Student: A phenylalanine on a target helix lies at the heart of this site, with hydrophobic neighbours and charged residues beyond them. The target is the ribonuclease P protein component from Gammaproteobacteria, and the binder is an 83-residue minibinder.

Target sequence: MSDTNFPRQVRLLTAGDFSRVFERADAKAQTSQLLILARRNDLGIARMGLVVAKKHAKRAVDRNQIKRIVRESFRHHQSELENFDCVVLSRNGAKDLDKLKLRHMVDQLWTRLGQKSNGNRSRSKQRKA

Starting binder: EFYFNIKKMYASIKRRIKKAATKKGKKKLKKKFDRLVRAAKKLEKSSGSSRKENFQAFLESMAEFFETAYELAEEVKKKEESQ

Predicted complex (target, then binder):
Amino acid sequence: MSDTNFPRQVRLLTAGDFSRVFERADAKAQTSQLLILARRNDLGIARMGLVVAKKHAKRAVDRNQIKRIVRESFRHHQSELENFDCVVLSRNGAKDLDKLKLRHMVDQLWTRLGQKSNGNRSRSKQRKA
Amino acid sequence: EFYFNIKKMYASIKRRIKKAATKKGKKKLKKKFDRLVRAAKKLEKSSGSSRKENFQAFLESMAEFFETAYELAEEVKKKEESQ
Repeated sequence: MSDTNFPRQVRLLTAGDFSRVFERADAKAQTSQLLILARRNDLGIARMGLVVAKKHAKRAVDRNQIKRIVRESFRHHQSELENFDCVVLSRNGAKDLDKLKLRHMVDQLWTRLGQKSNGNRSRSKQRKA
Repeated sequence: EFYFNIKKMYASIKRRIKKAATKKGKKKLKKKFDRLVRAAKKLEKSSGSSRKENFQAFLESMAEFFETAYELAEEVKKKEESQ
């Protein structure tokens, strides 16, 4: 896990960063194995925090694998997630997904979440143009 | 400051679920809230290496509390829509 692929500026770091999202999620996307909550920010970038609970993945190696796959997926989807602070939560069964199934699932969750942010897409295009 | 925000959230959730939620559901939510408050207090007192572990435990407790709260809110909404 390298900071160069997931730098501090795109991380949720403090208790306040996380509670902000939990208190008022503007969008969510989920499966039986993963939940993503999102709240709009004013930073011009997407940020992400992860909660992979020990009760869902007892071994540290399993938790670290989930985190790695989710972070890499997030990196590929950041432009779709404009101005969202996201919290990714594990659920039962998350550790039992193989790498490819987990990656596909989280890619689909990001895409669904980005579609729910369509209200800001016009504004973002105007800024870029 | 964060456990203060948690108390505000709990009060708001209680108002929304007041009469419609079952006694069992309310008890489950209170249990998750109490666990979250204890984790928040432990995090506030912690330093050094124990702070990372306590932060993780706090986040896990927060996730459980909010998932329970959202389940109860959904149950209440469905009950009101069926009337």

How do they meet?

Tutor: That residue is the target's Phe22, touched by Met62, Ala63 and Phe66 on binder helix 3. This helix supplies most of the interface, with help from helix 1. All structures and binding changes here are computed predictions, unconfirmed by experiment.

Student: What do the binder replacements S12R and M62Y do?

Tutor: The design ranks better and becomes the running best. On helix 1, Arg12 hydrogen-bonds to the backbone of target Glu23, where serine had no lasting contact. Tyr62 keeps methionine's contacts with target Ser19 and Phe22 but leaves Phe18. Either replacement could be responsible.

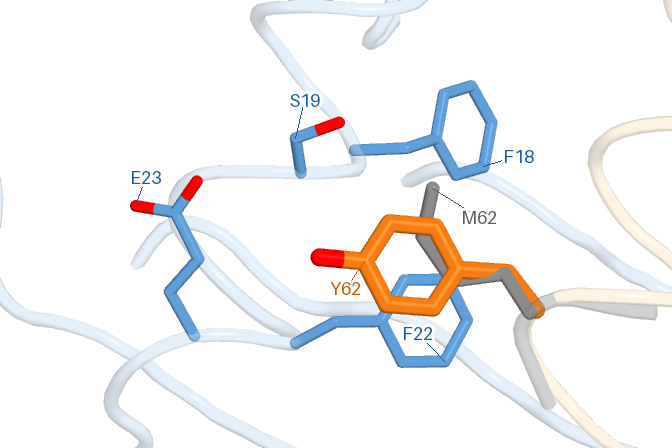
M62Y near target Phe18, Ser19, Phe22 and Glu23, with the old side chain gray, the new one orange and target residues blue. The close-ups each come from a single predicted structure, whose polar contacts are dashed; a bond that most other predictions lack is treated as absent in the text.

Student: And adding F2P, in helix 1?

Tutor: It brings a predicted gain and is carried forward. Phe2 rested against target Ala15, while proline makes no consistent contact in this design, so the contacts don't explain the gain.

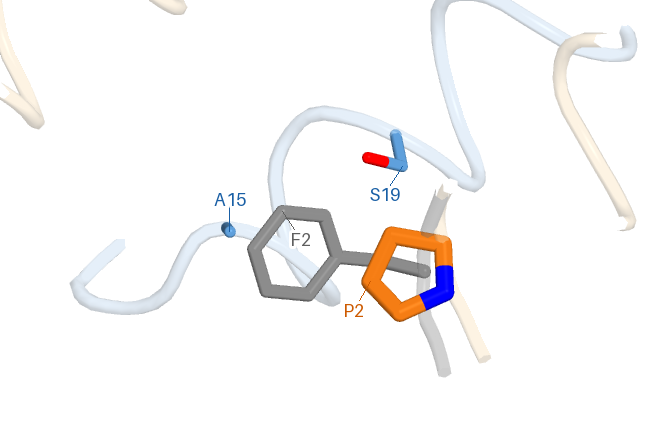
F2P beside target Ala15 and Ser19.

Student: What about L59N with Y70F, both in helix 3?

Tutor: Predicted binding is far weaker. Asn59 still meets target Phe18 and Val51, but placing a polar amide against them is probably costly. Phe70 lacks the hydroxyl that bonded to target Gln30, and binder Glu67 loses its salt bridge to target Arg91.

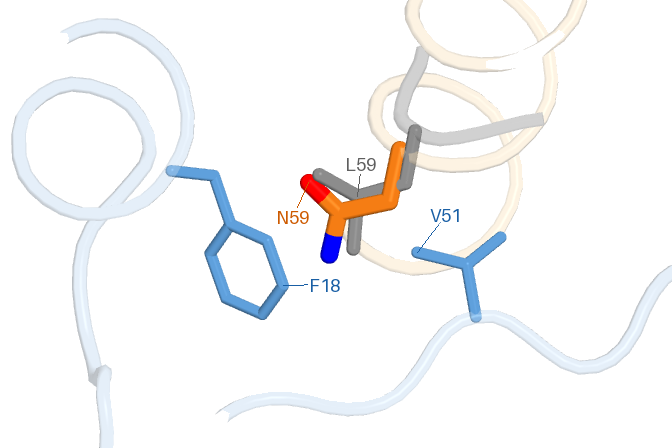
L59N with target Phe18 and Val51.

Student: How does A63S fare?

Tutor: It ranks far worse. Ala63 sat against target Leu89, whereas serine only grazes Val51, Leu89 and Ser90. Its hydroxyl may suit this nonpolar spot poorly. The salt bridges from binder Glu64 to target Lys55 and from Glu67 to Arg91 also go, although Glu67 picks up Lys55.

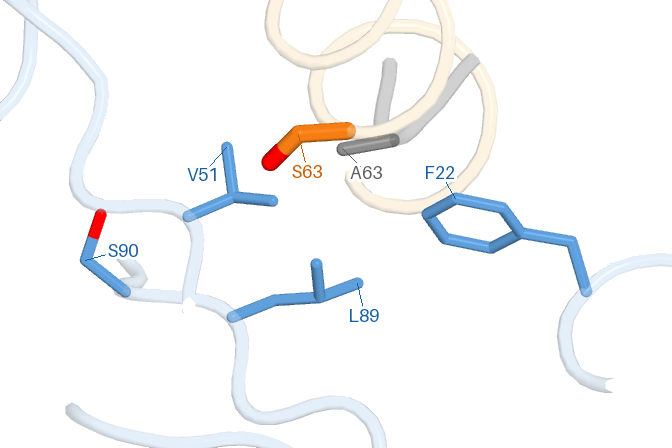
A63S among target Phe22, Val51, Leu89 and Ser90.

Student: And E64G, next door?

Tutor: That is a predicted loss. Glu64 lay along target Lys55 and paired with its charge, and glycine does neither. Its flexibility may also loosen helix 3.

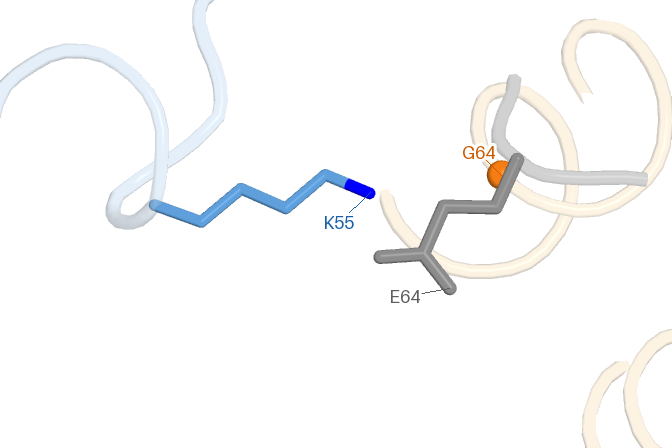
E64G opposite target Lys55.

Student: What happens with N5M, F66Y and Y70D together?

Tutor: Predicted binding is stronger, and all three join the running best. Met5 trades asparagine's hydrogen bond to target Glu23 for broader packing across Ser19, Arg20 and Glu23. Tyr66 keeps the ring's contacts with target Phe22, Leu35 and Leu37. Asp70 gives up target Gln30 but forms a salt bridge with Lys28, while binder Arg12 gains one with target Glu23. Charge pairing plausibly helps, though no replacement is isolated.

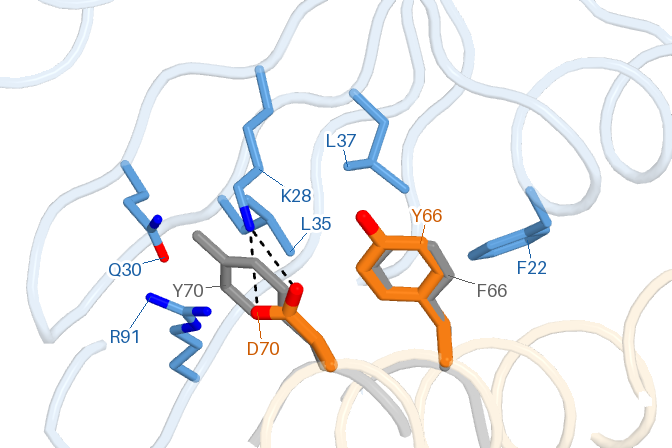
F66Y and Y70D with target Phe22, Lys28, Gln30, Leu35, Leu37 and Arg91.

Student: What does L43Q do, over in helix 2?

Tutor: The design ranks about the same, so leucine stays. Both side chains merely brush target Ala15, which suggests this position contributes little to the interface.

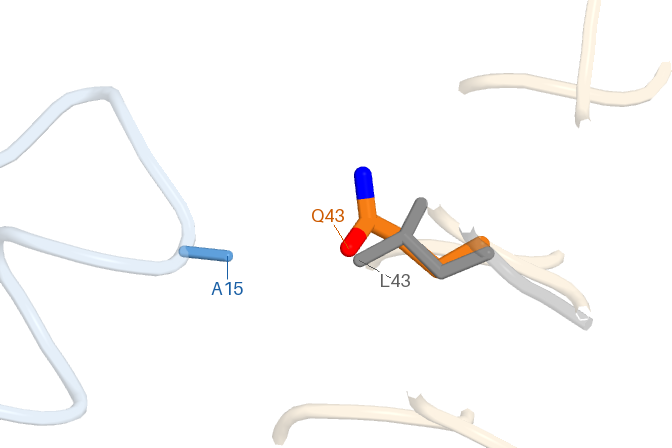
L43Q near target Ala15.

Student: Suppose I6S is combined with A63S?

Tutor: The design is less likely to bind, by the model. Ser6 skims target Glu23, where isoleucine had no stable contact. Ser63 retains alanine's contacts with target Phe22 and Leu89, so polarity may again be the trouble. Binder Met5 and Met9 also lose target Ser19 and Phe22, respectively.

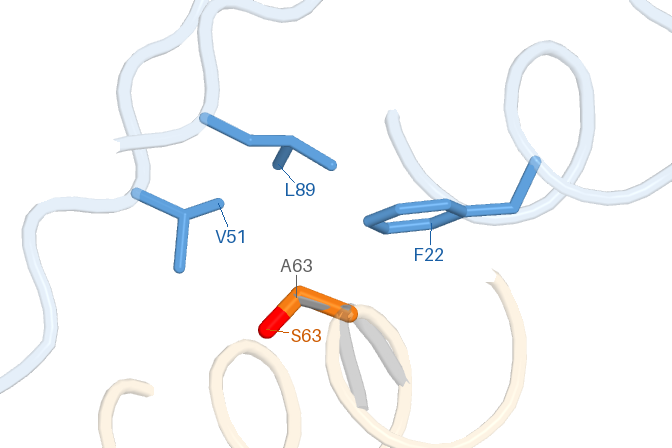
A63S with target Phe22, Val51 and Leu89.

Student: How about E60R, E67Q and D70P?

Tutor: They give a large predicted loss. Glu60 touched target Ala53 and bonded to the Lys54 backbone; arginine bonds to the Val52 backbone instead, bringing positive charge near the target's Lys54 and Arg63. Gln67 and Pro70 forfeit the salt bridges to target Arg91 and Lys28. Repulsion, lost pairing and a helix distorted by proline could all contribute.

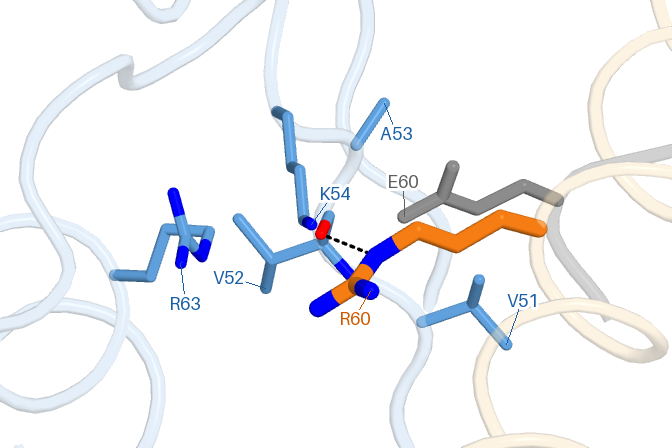
E60R beside target Val51, Val52, Ala53, Lys54 and Arg63.

Student: And E64W with E67Q?

Tutor: This pair ranks worse. Trp64 still leans on target Lys55 but cannot pair with its charge, and Gln67 exchanges the bridge to target Arg91 for glancing contacts. Bulk seems a poor substitute for negative charge here.

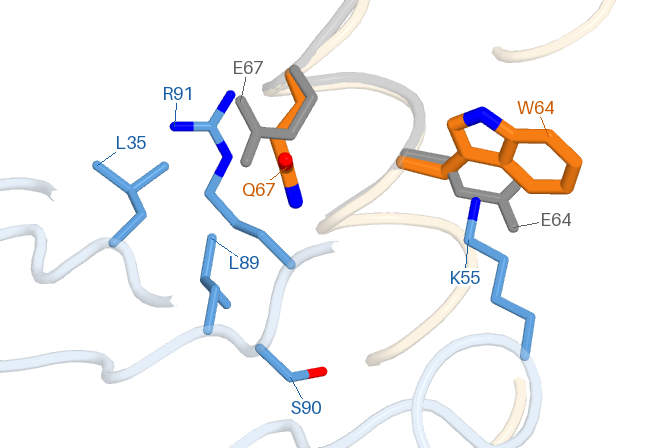
E67Q and E64W with target Leu35, Lys55, Leu89, Ser90 and Arg91.

Student: What comes of R12K?

Tutor: Predicted binding is essentially unchanged, and arginine remains. Lysine keeps the salt bridge to target Glu23 without the backbone hydrogen bond, so that bond appears dispensable.

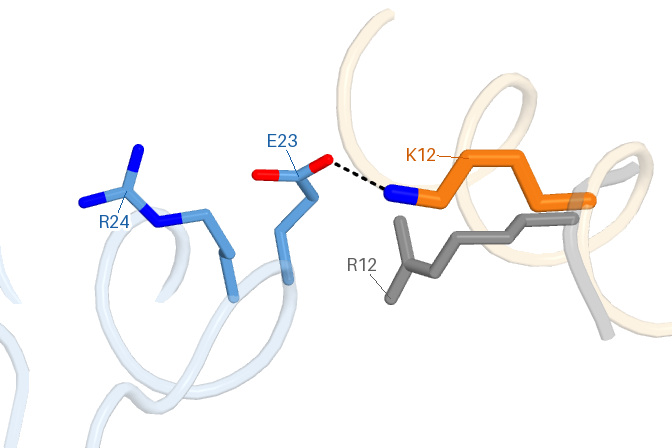
R12K near target Glu23 and Arg24.

Student: Then R12N, Y62I and Y66F?

Tutor: Predicted binding is weaker. Asn12 hardly reaches target Glu23, losing both bridge and hydrogen bond. Ile62 and Phe66 touch the same target residues as the tyrosines did. The missing charge is a reasonable suspect, but the other replacements may share the blame.

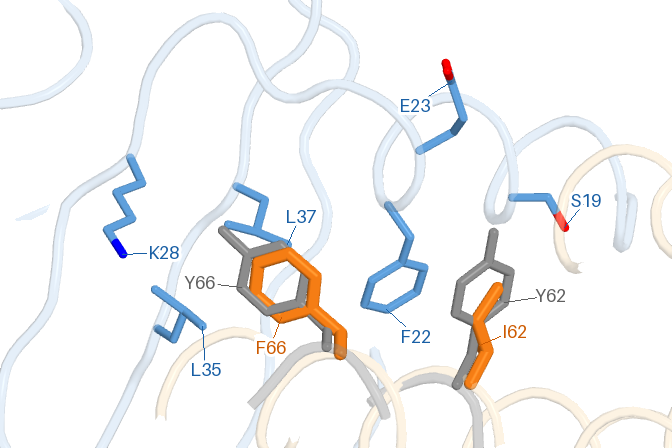
Y66F and Y62I with target Ser19, Phe22, Glu23, Lys28, Leu35 and Leu37.

Student: How do F55L, L59V and A63I compare with the running best?

Tutor: They rank far worse. Phe55 spanned target Leu13, Thr14, Ala15 and Phe18, while leucine reaches only Phe18. Val59 adds target Phe22, but binder Ile63 and Tyr66 lose it. All three new residues are hydrophobic, so shape apparently matters too.

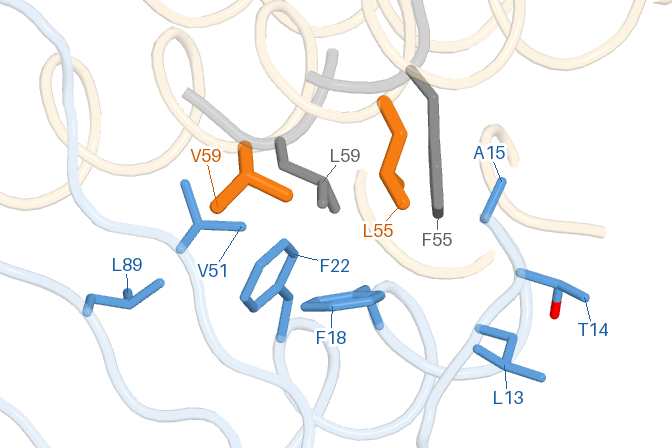
F55L and L59V among target Leu13, Thr14, Ala15, Phe18, Phe22, Val51 and Leu89.

Student: What about E53N, L59F and A63K?

Tutor: By the model, this design is much less likely to bind. Binder position 53 has no regular target contact either way. Phe59 adds target Phe22, Val87 and Leu89 to leucine's partners, while Lys63 leaves Phe22 and bonds to the target's Ser90 backbone. The larger residues may displace the helix, since binder Glu60 loses its bond to target Lys54.

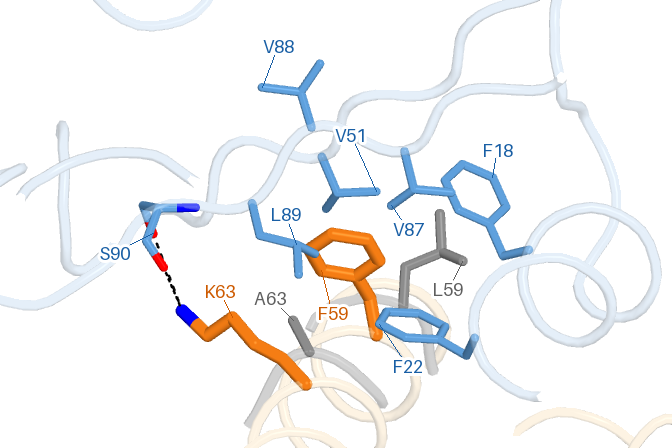
L59F and A63K with target Phe18, Phe22, Val51, Val87, Val88, Leu89 and Ser90.

Student: And M5Y, Y62Q and E67L?

Tutor: The result is a predicted loss. Tyr5 keeps target Ser19 but drops methionine's contacts with Arg20 and Glu23. Gln62 adds a hydrogen bond to target Ser19, and Leu67 touches target Leu89 in place of bridging to Arg91. The new contacts seemingly fail to repay those lost.

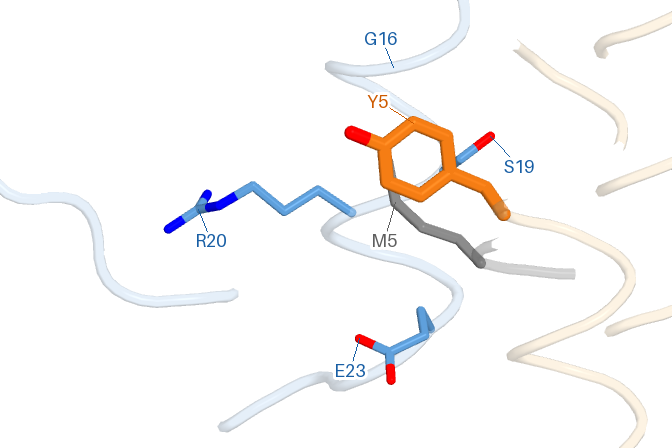
M5Y beside target Gly16, Ser19, Arg20 and Glu23.

Student: Where does E60A with E67S land?

Tutor: It ranks worse. Ala60 loses target Ala53 and the Lys54 backbone bond, scarcely reaching Val51. Ser67 loses the bridge to target Arg91. Both side chains are probably too short for these partners, and neither is charged.

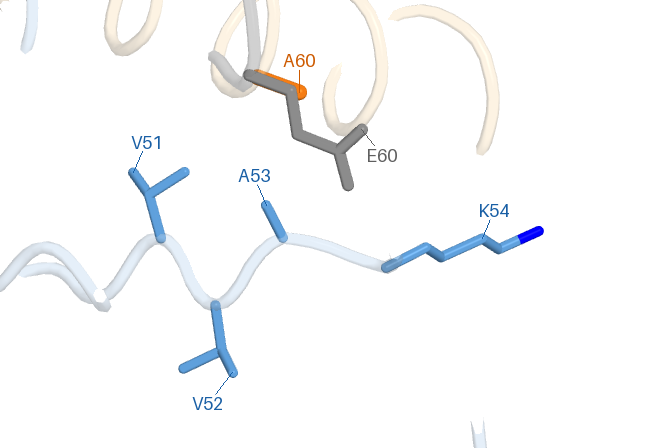
E60A with target Val51, Val52, Ala53 and Lys54.

Student: What follows from Q56N and Y66L?

Tutor: Predicted binding is much weaker. Gln56 hydrogen-bonded to the backbone of target Val52, which the shorter asparagine doesn't do. Leu66 holds target Phe22 but lets go of Leu35 and Leu37. Reduced reach at either position could account for it.

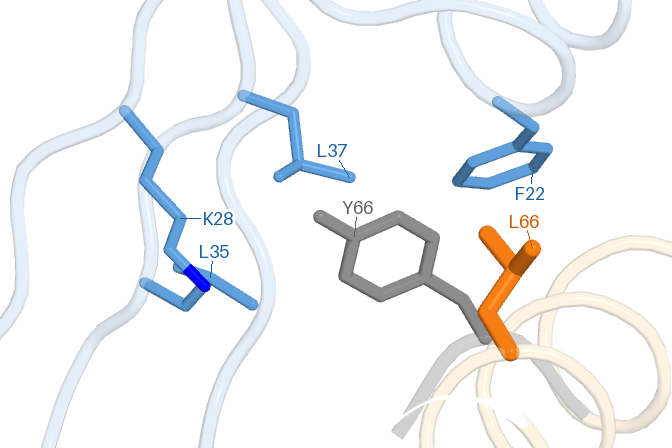
Y66L near target Phe22, Lys28, Leu35 and Leu37.

Student: And L59A alone?

Tutor: The model makes it less likely to bind. Alanine keeps target Val51 but no longer meets Phe18, suggesting that leucine's length helps fill this hydrophobic patch.

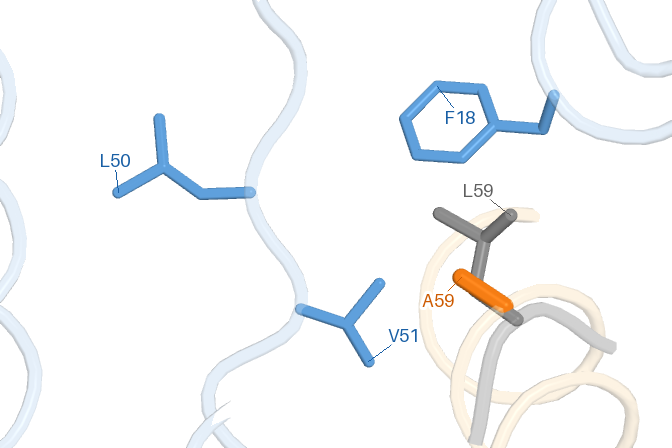
L59A with target Phe18, Leu50 and Val51.

Student: What does E60M do?

Tutor: It ranks worse. Methionine lies against target Val51 and Ala53, but glutamate's hydrogen bond to the Lys54 backbone is gone. Nonpolar contact apparently cannot replace an acidic acceptor beside this basic stretch.

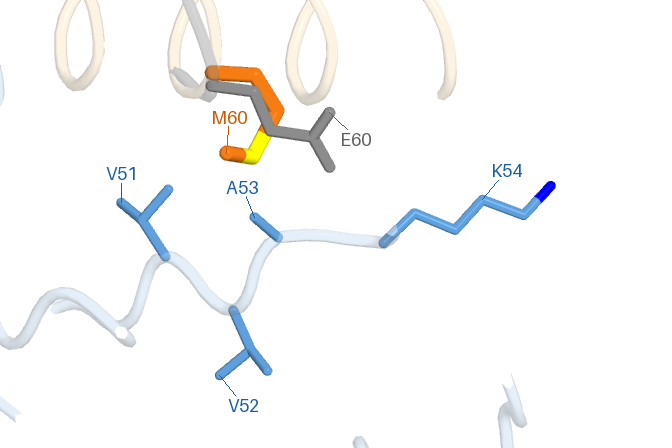
E60M beside target Val51, Val52, Ala53 and Lys54.

Student: Which design is best overall?

Tutor: The one carrying F2P, N5M, S12R, M62Y, F66Y and Y70D. It ranks far better than the start, and its interface is predicted with confidence.

Final binder: EPYFMIKKMYARIKRRIKKAATKKGKKKLKKKFDRLVRAAKKLEKSSGSSRKENFQAFLESYAEFYETADELAEEVKKKEESQ

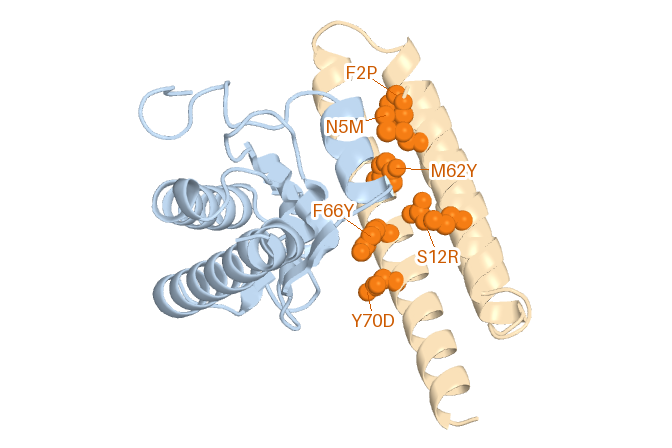
The whole final complex, with the target pale blue, the binder pale orange and side chains that differ from the start as orange spheres.

Student: So what does this target want from a binder?

Tutor: The predictions favor a helix whose hydrophobic face fits closely around target Phe18 and Phe22. On the binder, that means a broad ring at 55, leucine at 59, a small nonpolar alanine at 63, and an aromatic residue at 66 that reaches target Leu35 and Leu37. The evidence for 55 and 66 comes only from combined replacements.

Around that face, they favor complementary charges: binder Glu64, Glu67 and Asp70 opposite target Lys55, Arg91 and Lys28, and arginine or lysine at binder position 12 opposite target Glu23. Binder Gln56 and Glu60 supply polar groups long enough to reach the target's backbone, while Met5 and Tyr62 cover the helix around target Ser19.

They disfavor polar residues at 59 or 63, combinations that reshape the hydrophobic face, and removing acids from helix 3, especially alongside new positive charge or a proline in that helix.